The target is the toxin component of a bacterial toxin-antitoxin system: MEFEFDSNKSAINKTKHGIDFIEAQKLWTDVNRIEISARTEDEARFLVIAKIADKHWSGVITYRNDKIRIISVRRSRNEEVKIYES

The starting antibody Fv, numbered sequentially along each chain: VH: QVQLVQSGAEVKKPGSSVKVSCKASGGTSKILSISWVRQAPGQGLEWMGWIIFALGTTNYAQKFQGRVIITADESSNTAYMELNSLKSEDTAVYYCAKLMLVPIYRSGLTFGQVLDIWGQGTMVTVSS VL: DIVLTQTPLSLPVSLGDQASISCRSSQSTSPLIGHTDVHWYLQKPGQSPKLLIYKISNRFSGVPDRFSGSGSGTDFTLKISRVEAEDLGVYFCSQADLYMRPTFGAGTKLELK

Structure prediction before any mutation:
Amino acid sequence: MEFEFDSNKSAINKTKHGIDFIEAQKLWTDVNRIEISARTEDEARFLVIAKIADKHWSGVITYRNDKIRIISVRRSRNEEVKIYES
Amino acid sequence: QVQLVQSGAEVKKPGSSVKVSCKASGGTSKILSISWVRQAPGQGLEWMGWIIFALGTTNYAQKFQGRVIITADESSNTAYMELNSLKSEDTAVYYCAKLMLVPIYRSGLTFGQVLDIWGQGTMVTVSS
Amino acid sequence: DIVLTQTPLSLPVSLGDQASISCRSSQSTSPLIGHTDVHWYLQKPGQSPKLLIYKISNRFSGVPDRFSGSGSGTDFTLKISRVEAEDLGVYFCSQADLYMRPTFGAGTKLELK
């Protein structure tokens, strides 16, 4: 499983949300992570809901050239936690 | 065991609208997502769209974009499908079906477009 | 949109026969993207469709082990090792595209000779 991302966006994400896109790769170690379609017009995007330790995170990703491109990551909203814990 | 119970058959005139309900009942499980599929007499299955209840996110088949509206009431465990500007070609049985979470490669789960529980179907007849 | 081509469209059998139904897709499945696999449904006369096989080869709960699915890439097969009367009906394959938009094949009617 290979990842890619914009390093400037990763740094901004760390400042805004407390996680960069290197740390966010830990979401893929959660065997209970849930991936669902996100709303997109041109490029298919997916919402990944997963836990790191006891915290729920929601990442927006796309698939490019057999790689996972991480676009943004934030703490999960209550409705996203509800889906994960269902 | 979860069951999906749909509203009753409807007879409609061309140009009107229909709204079919799909209520999940039985057990303690909440429905996370519902898909709508129709079947014209003697024909195959045609996907119309789905909704994810908690997020309100929808996805519609291109053929129905602009005519179909799928909504959900999470508190009553009920999904709705409204089809507008009805034509005789819309005569069909309309099914709701539950989307199942399925494993992803290596690990994790997705709404992989697997429909594990289907409602009984609602016949909608459009005639002049 | 994905085009799923099922063959044959009609499959006459005797009870106890082995049956094989093909589904060919215009798009390959992806092991990285977990929602592009092929699934199989049975619709018995007068009934709603029911899930048989999901993700190519996994039998859904309560489905007898005489049903098996296989395939990769664009070619998928459903097999019934010994057809019983309760297996008669129309079989549909299904696959979703990258945007999680499913398509169904036209169906294969399994019927008595």

Every structure and outcome here reflects how a prediction model sees the interface, and none comes from a lab measurement.

## Mutant 1: heavy L109M, light Y99I

In CDR-H3, heavy L109 forms backbone hydrogen bonds with target R33 and E35. In CDR-L3, light Y99 rests on target A44.

Predicted binding is reduced, and the starting design remains the incumbent. The model cannot place this mutant reliably. Methionine could make the same backbone bonds as leucine, so the old contacts offer no clear explanation.

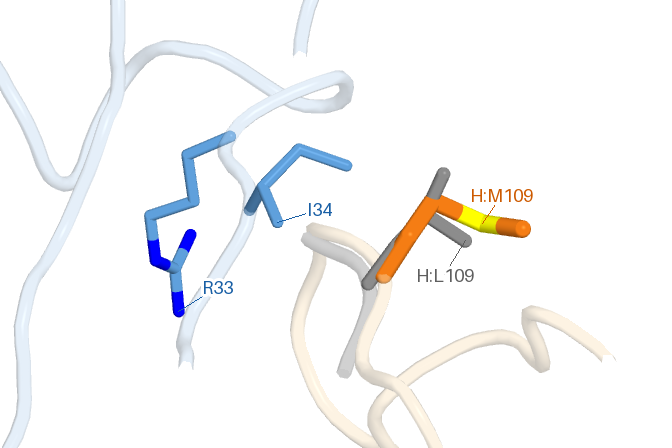
Heavy L109M near target R33 and I34, with the old side chain gray, the new one orange and target residues blue. Each close-up shows one of several predicted models, with close polar atoms joined by dashes; the discussion ignores those that don't recur across predictions.

## Mutant 2: heavy L55F, heavy L101F, light L32N

Heavy L55, in CDR-H2, lies against target E79, E80 and I83 on a helix. Heavy L101 touches target I34, while light L32, in CDR-L1, covers target Y63, D66 and I68.

This mutant is a far poorer predicted binder, with no dependable pose. Polar asparagine may be a bad match for target Y63 and I68, but its effect cannot be separated from those of the two added rings.

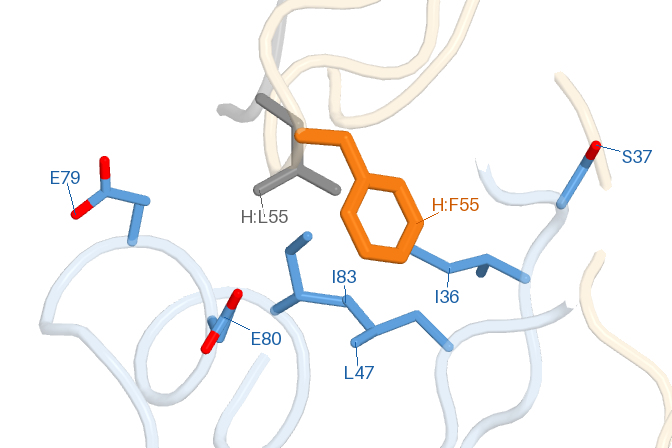
Heavy L55F overlaid on the incumbent's pose, near target I36, L47, E79, E80 and I83.

## Mutant 3: heavy L101V, heavy T110Y

Heavy L101 contacts target I34. Heavy T110 sits against target E35 and hydrogen-bonds to its backbone.

Computed binding goes down, and the pose becomes uncertain. Tyrosine holds its hydroxyl much farther out than threonine does, so it may miss that bond, though the shorter valine could also matter.

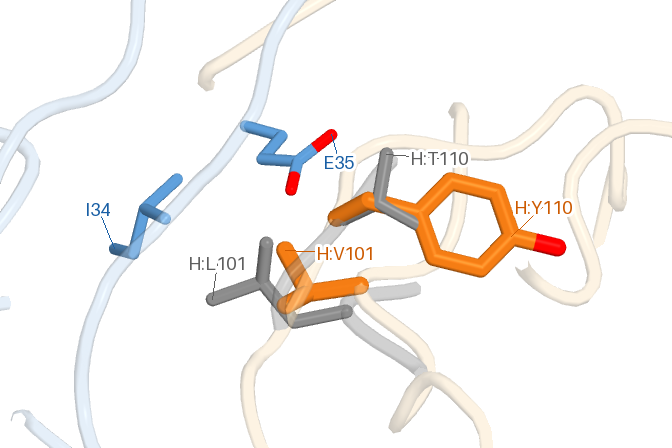
Heavy T110Y and L101V beside target I34 and E35.

## Mutant 4: heavy L55M, heavy G108L, heavy T110R

Heavy L55 meets the target helix, heavy G108 pairs backbone to backbone with target V31, and heavy T110 bonds to the backbone of target E35.

The mutant is predicted to bind much worse and finds no convincing placement. Glycine can adopt backbone angles that leucine cannot, and arginine is far longer than threonine, so CDR-H3 may no longer fit along the target.

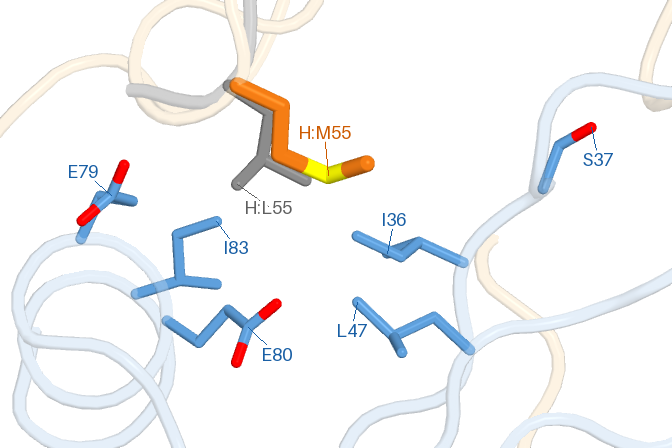
Heavy L55M overlaid on the incumbent's pose, near target I36, L47, E79, E80 and I83.

## Mutant 5: heavy F111L, light T29D

Heavy F111, in CDR-H3, leans on target I36. Light T29, in CDR-L1, makes no lasting contact.

Predicted binding is improved, and both mutations enter the incumbent. Heavy L111 still meets target I36, so that contact needs no aromatic ring, and light D29 stays clear of the target. The contacts do not explain the gain.

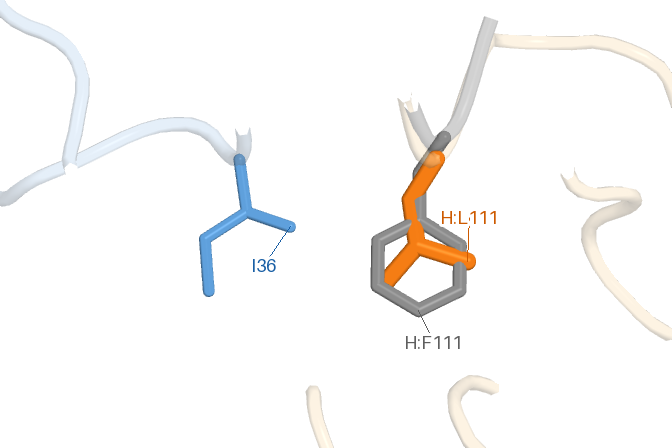
Heavy F111L beside target I36.

## Mutant 6: heavy L111F, light Y99D

Heavy L111, on target I36, reverts to phenylalanine. Light Y99 now lies against target T40 and A44 and hydrogen-bonds to the backbone of target D42.

Computed binding drops sharply, leaving no reliable pose. Aspartate would put a negative charge near target D42 and E43, so repulsion is plausible, although the reversion may contribute too.

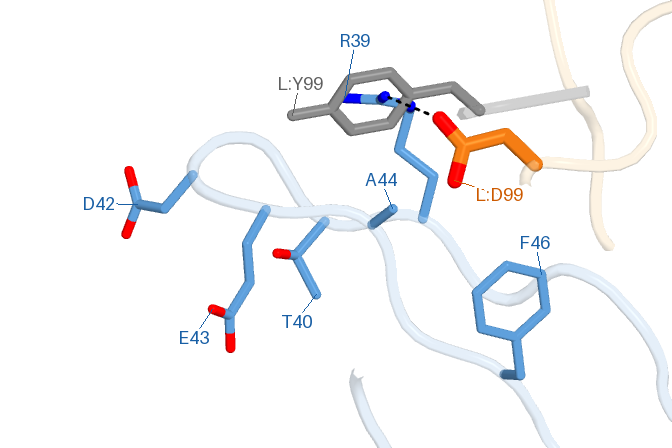
Light Y99D near target T40, D42, E43 and A44.

## Mutant 7: heavy L115E, light G34P

Neither heavy L115 in CDR-H3 nor light G34 in CDR-L1 consistently touches the target.

The result is a better predicted binder and the new incumbent. Heavy E115 makes no steady contact and light P34 only grazes target E35 and Y63, but the pose shifts. Heavy Y105 gains a backbone pairing with target E35, heavy I104 reaches target I36, and heavy L32 meets target S86. Meanwhile, heavy A54 leaves target I83, and heavy S107 loses its packing on target V31 and a backbone bond to target R33. Proline may stiffen CDR-L1 in a way that favors this arrangement, though either mutation could be responsible.

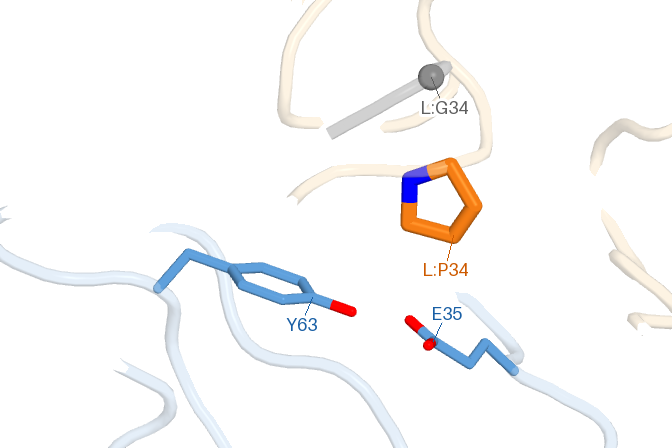
Light G34P beside target E35 and Y63.

## Mutant 8: heavy Y105M, heavy R106L

Heavy Y105 pairs with the backbone of target E35. Heavy R106 lies on target I34 and hydrogen-bonds to the backbones of target I83 and S86.

Predicted binding is greatly reduced, and the model cannot settle on a pose. Leucine has no side-chain donors to replace arginine's, which probably cuts a tie to the end of the target helix. Losing the tyrosine ring may add to the cost.

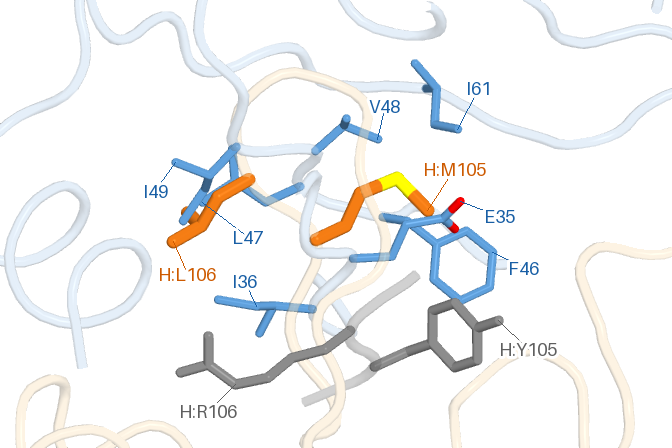
Heavy R106L and Y105M overlaid on the incumbent's pose, near target E35, I36, F46 and L47.

## Mutant 9: heavy P103G, light L98K

Heavy P103 brushes target E35, I36 and S37. Light L98 lightly touches target A44 and F46.

This pair is predicted to bind worse, even though heavy G103 gains a backbone bond with target S37. Light K98 keeps the same faint contacts, and heavy A54 replaces heavy L32 on target I83. A floppier CDR-H3, or a charge beside a nonpolar patch, may outweigh the new bond.

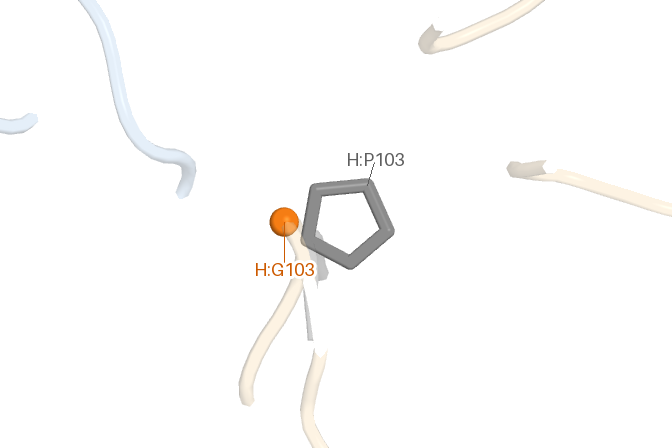
Heavy P103G, with no target residue close enough to be drawn.

## Mutant 10: heavy L55V, heavy R106Y

Heavy L55 now sits against target I36 and I83. Heavy R106 links target I34 to the backbones of target I83 and S86.

Computed binding falls. Heavy V55 only skims target E79 and I83, while heavy Y106 keeps target I34 but loses both hydrogen bonds. Heavy A54 picks up target I83, and heavy L32 lets go of target S86. Valine seems too short, and tyrosine seems to replace only arginine's packing role.

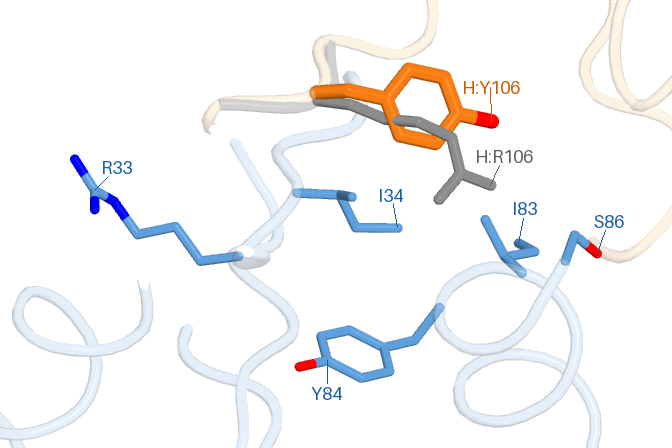
Heavy R106Y near target I34, I83, Y84 and S86.

## Mutant 11: heavy I52E, light L98H

Heavy I52, in CDR-H2, makes glancing contact with target I36 and I83, as light L98 does with target A44 and F46.

The mutant is a much poorer predicted binder. Heavy E52 grazes only target I36, and light H98 only target F46. Heavy L32 also loses target S86, and light M100 loses target I36. Even at the fringe of a nonpolar patch, a charged or polar group may be costly to shield from water.

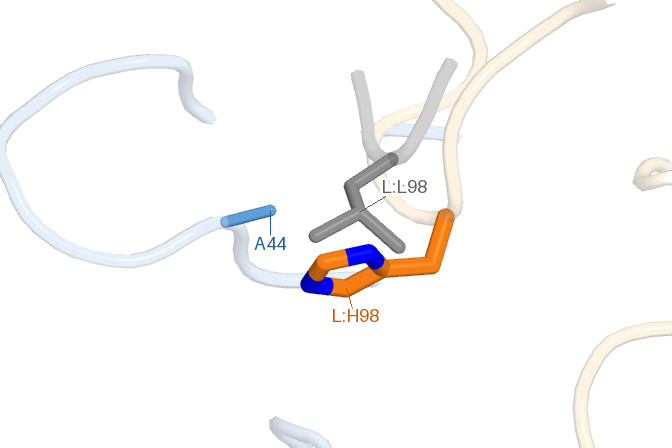
Light L98H beside target A44.

## Mutant 12: heavy W50T, light L32R

Heavy W50, in CDR-H2, presses on target S37. Light L32 nestles among target Y63, D66, K67 and I68.

Predicted binding is severely reduced, with no trustworthy pose. Threonine probably cannot fill the space that tryptophan leaves. Arginine, like asparagine earlier, may also be too polar for the site around target Y63 and I68.

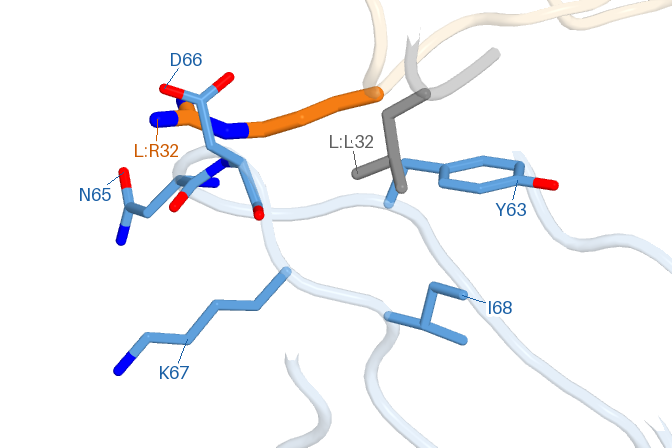
Light L32R overlaid on the incumbent's pose, near target Y63, D66, K67 and I68.

## Mutant 13: heavy L101N, heavy L111P, light Y99N

In the current pose, heavy L101 and L111 have no steady hold on the target. Light Y99 rests on target T40 and A44.

Computed binding goes up, and all three mutations join the incumbent. Heavy N101 and P111 stay off the target, light N99 just brushes target S37, T40 and A44, and light M100 loses target I36. These contacts do not account for the gain, which may come from loop shape. Asparagine resembles aspartate without the charge, which fits the repulsion proposed for mutant 6.

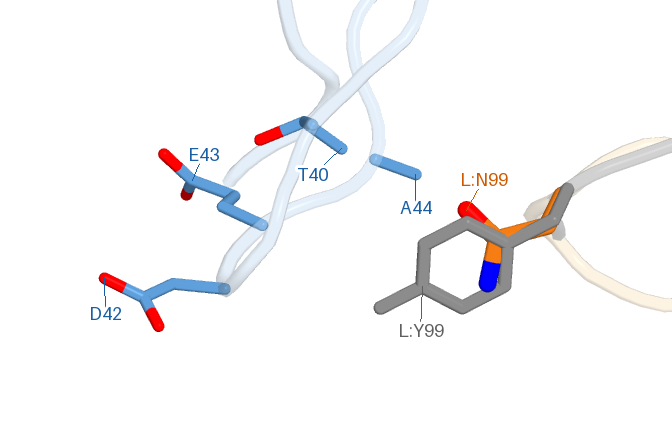
Light Y99N near target T40, D42, E43 and A44.

## Mutant 14: heavy L55Q, heavy S107R, light P34A

Heavy L55 contacts target E79 and I83, heavy S107 hydrogen-bonds to the backbones of target V31 and R33, and light P34 now lies against target E35.

This trio is predicted to bind far worse. The pose moves, and neither heavy Q55 nor light A34 holds a contact. Heavy R107 lies on target V31 and R33 and keeps the backbone pairing with the latter, but it lacks serine's other bonds and brings two positive charges together. Lost packing and repulsion probably both count.

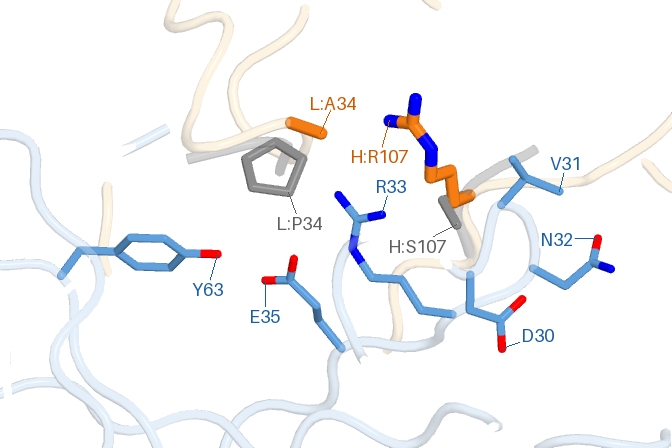
Heavy S107R and light P34A near target V31, R33, E35 and Y63.

## Mutant 15: heavy P103L, light M100F

Heavy P103 now has a backbone bond with target S37. Light M100, in CDR-L3, lies against target S37 and F46.

Computed binding goes down steeply. Light F100 adds target I36 and heavy S107 gains packing on target R33, but heavy L103 loses the backbone bond. Heavy L32, light L32 and light P34 also lose target I83, K67 and E35, respectively. The bulkier side chains may push their neighbors out of place.

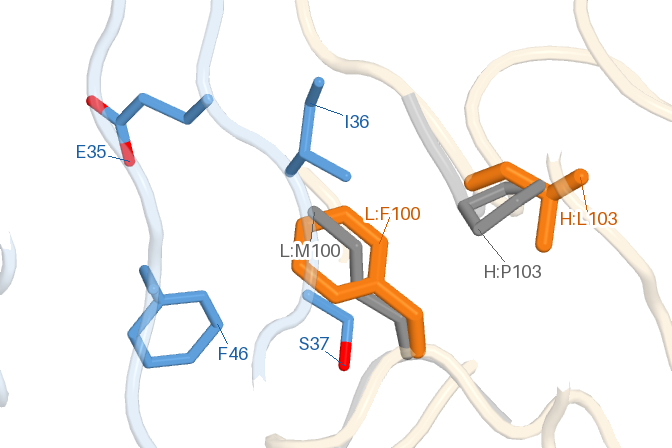
Light M100F and heavy P103L near target E35, I36, S37 and F46.

## Mutant 16: heavy L55F, light D37P

Heavy L55 touches target E79 and I83. Light D37, in CDR-L1, has no regular target contact.

Predicted binding is improved, and both mutations are kept. Heavy F55 spans target I36, L47, E79, E80 and I83, apparently filling the space between strands and helix better than leucine. Light P37 stays off the target but could help by shaping its loop. L55F also appeared in mutant 2, so that loss probably came from its companion mutations or the earlier pose.

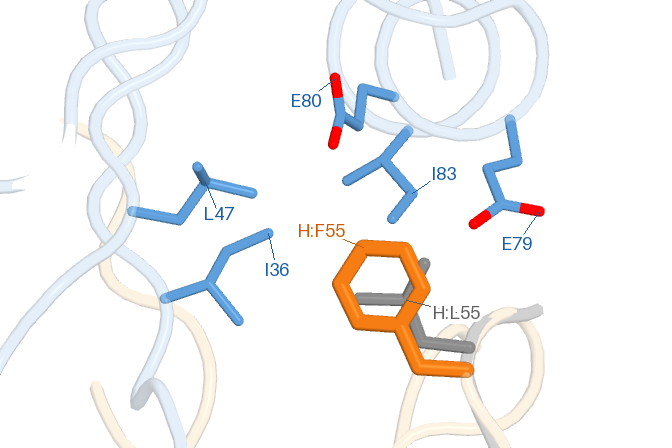
Heavy L55F among target I36, L47, E79, E80 and I83.

## What this target wants

Mutant 16 is the best design overall, with a confidently modelled interface and far better predicted binding than the start. It carries heavy L55F, L101N, F111P and L115E, plus light T29D, G34P, D37P and Y99N.

Its sequence: VH: QVQLVQSGAEVKKPGSSVKVSCKASGGTSKILSISWVRQAPGQGLEWMGWIIFAFGTTNYAQKFQGRVIITADESSNTAYMELNSLKSEDTAVYYCAKLMNVPIYRSGLTPGQVEDIWGQGTMVTVSS VL: DIVLTQTPLSLPVSLGDQASISCRSSQSDSPLIPHTPVHWYLQKPGQSPKLLIYKISNRFSGVPDRFSGSGSGTDFTLKISRVEAEDLGVYFCSQADLNMRPTFGAGTKLELK

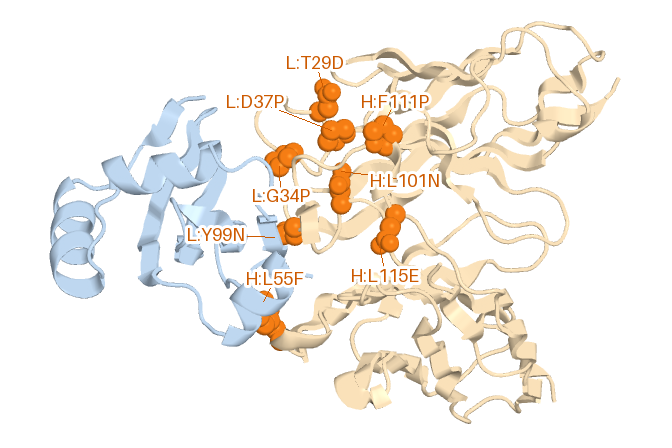
The final complex, with the target pale blue, the binder pale orange and side chains that differ from the start as orange spheres.

The predictions favor a CDR-H3 that runs along target V31 to S37, held by backbone bonds from heavy P103, Y105, S107 and G108. Proline suits heavy 103, a small hydrogen-bonding serine suits heavy 107, and arginine at heavy 106 reaches the backbone of target I83 and Y84.

Around this strip, they favor well-fitted, largely nonpolar side chains: phenylalanine at heavy 55 between target I36, L47 and I83, tryptophan at heavy 50 on target S37, leucine at light 32 on target Y63 and I68, and proline at light 34 on target E35. Light H35 and M100 cover target F46. Positions with little direct contact deserve attention too, since every predicted gain includes one.

Mutations always came in groups, so the cautions are inferences. The predictions disfavor short or polar residues at heavy 55, charged or polar ones at heavy 52 and light 32 and 98, and extra bulk at heavy 103 and light 100. They also argue against a positive charge beside target R33 or a negative one beside target D42 and E43.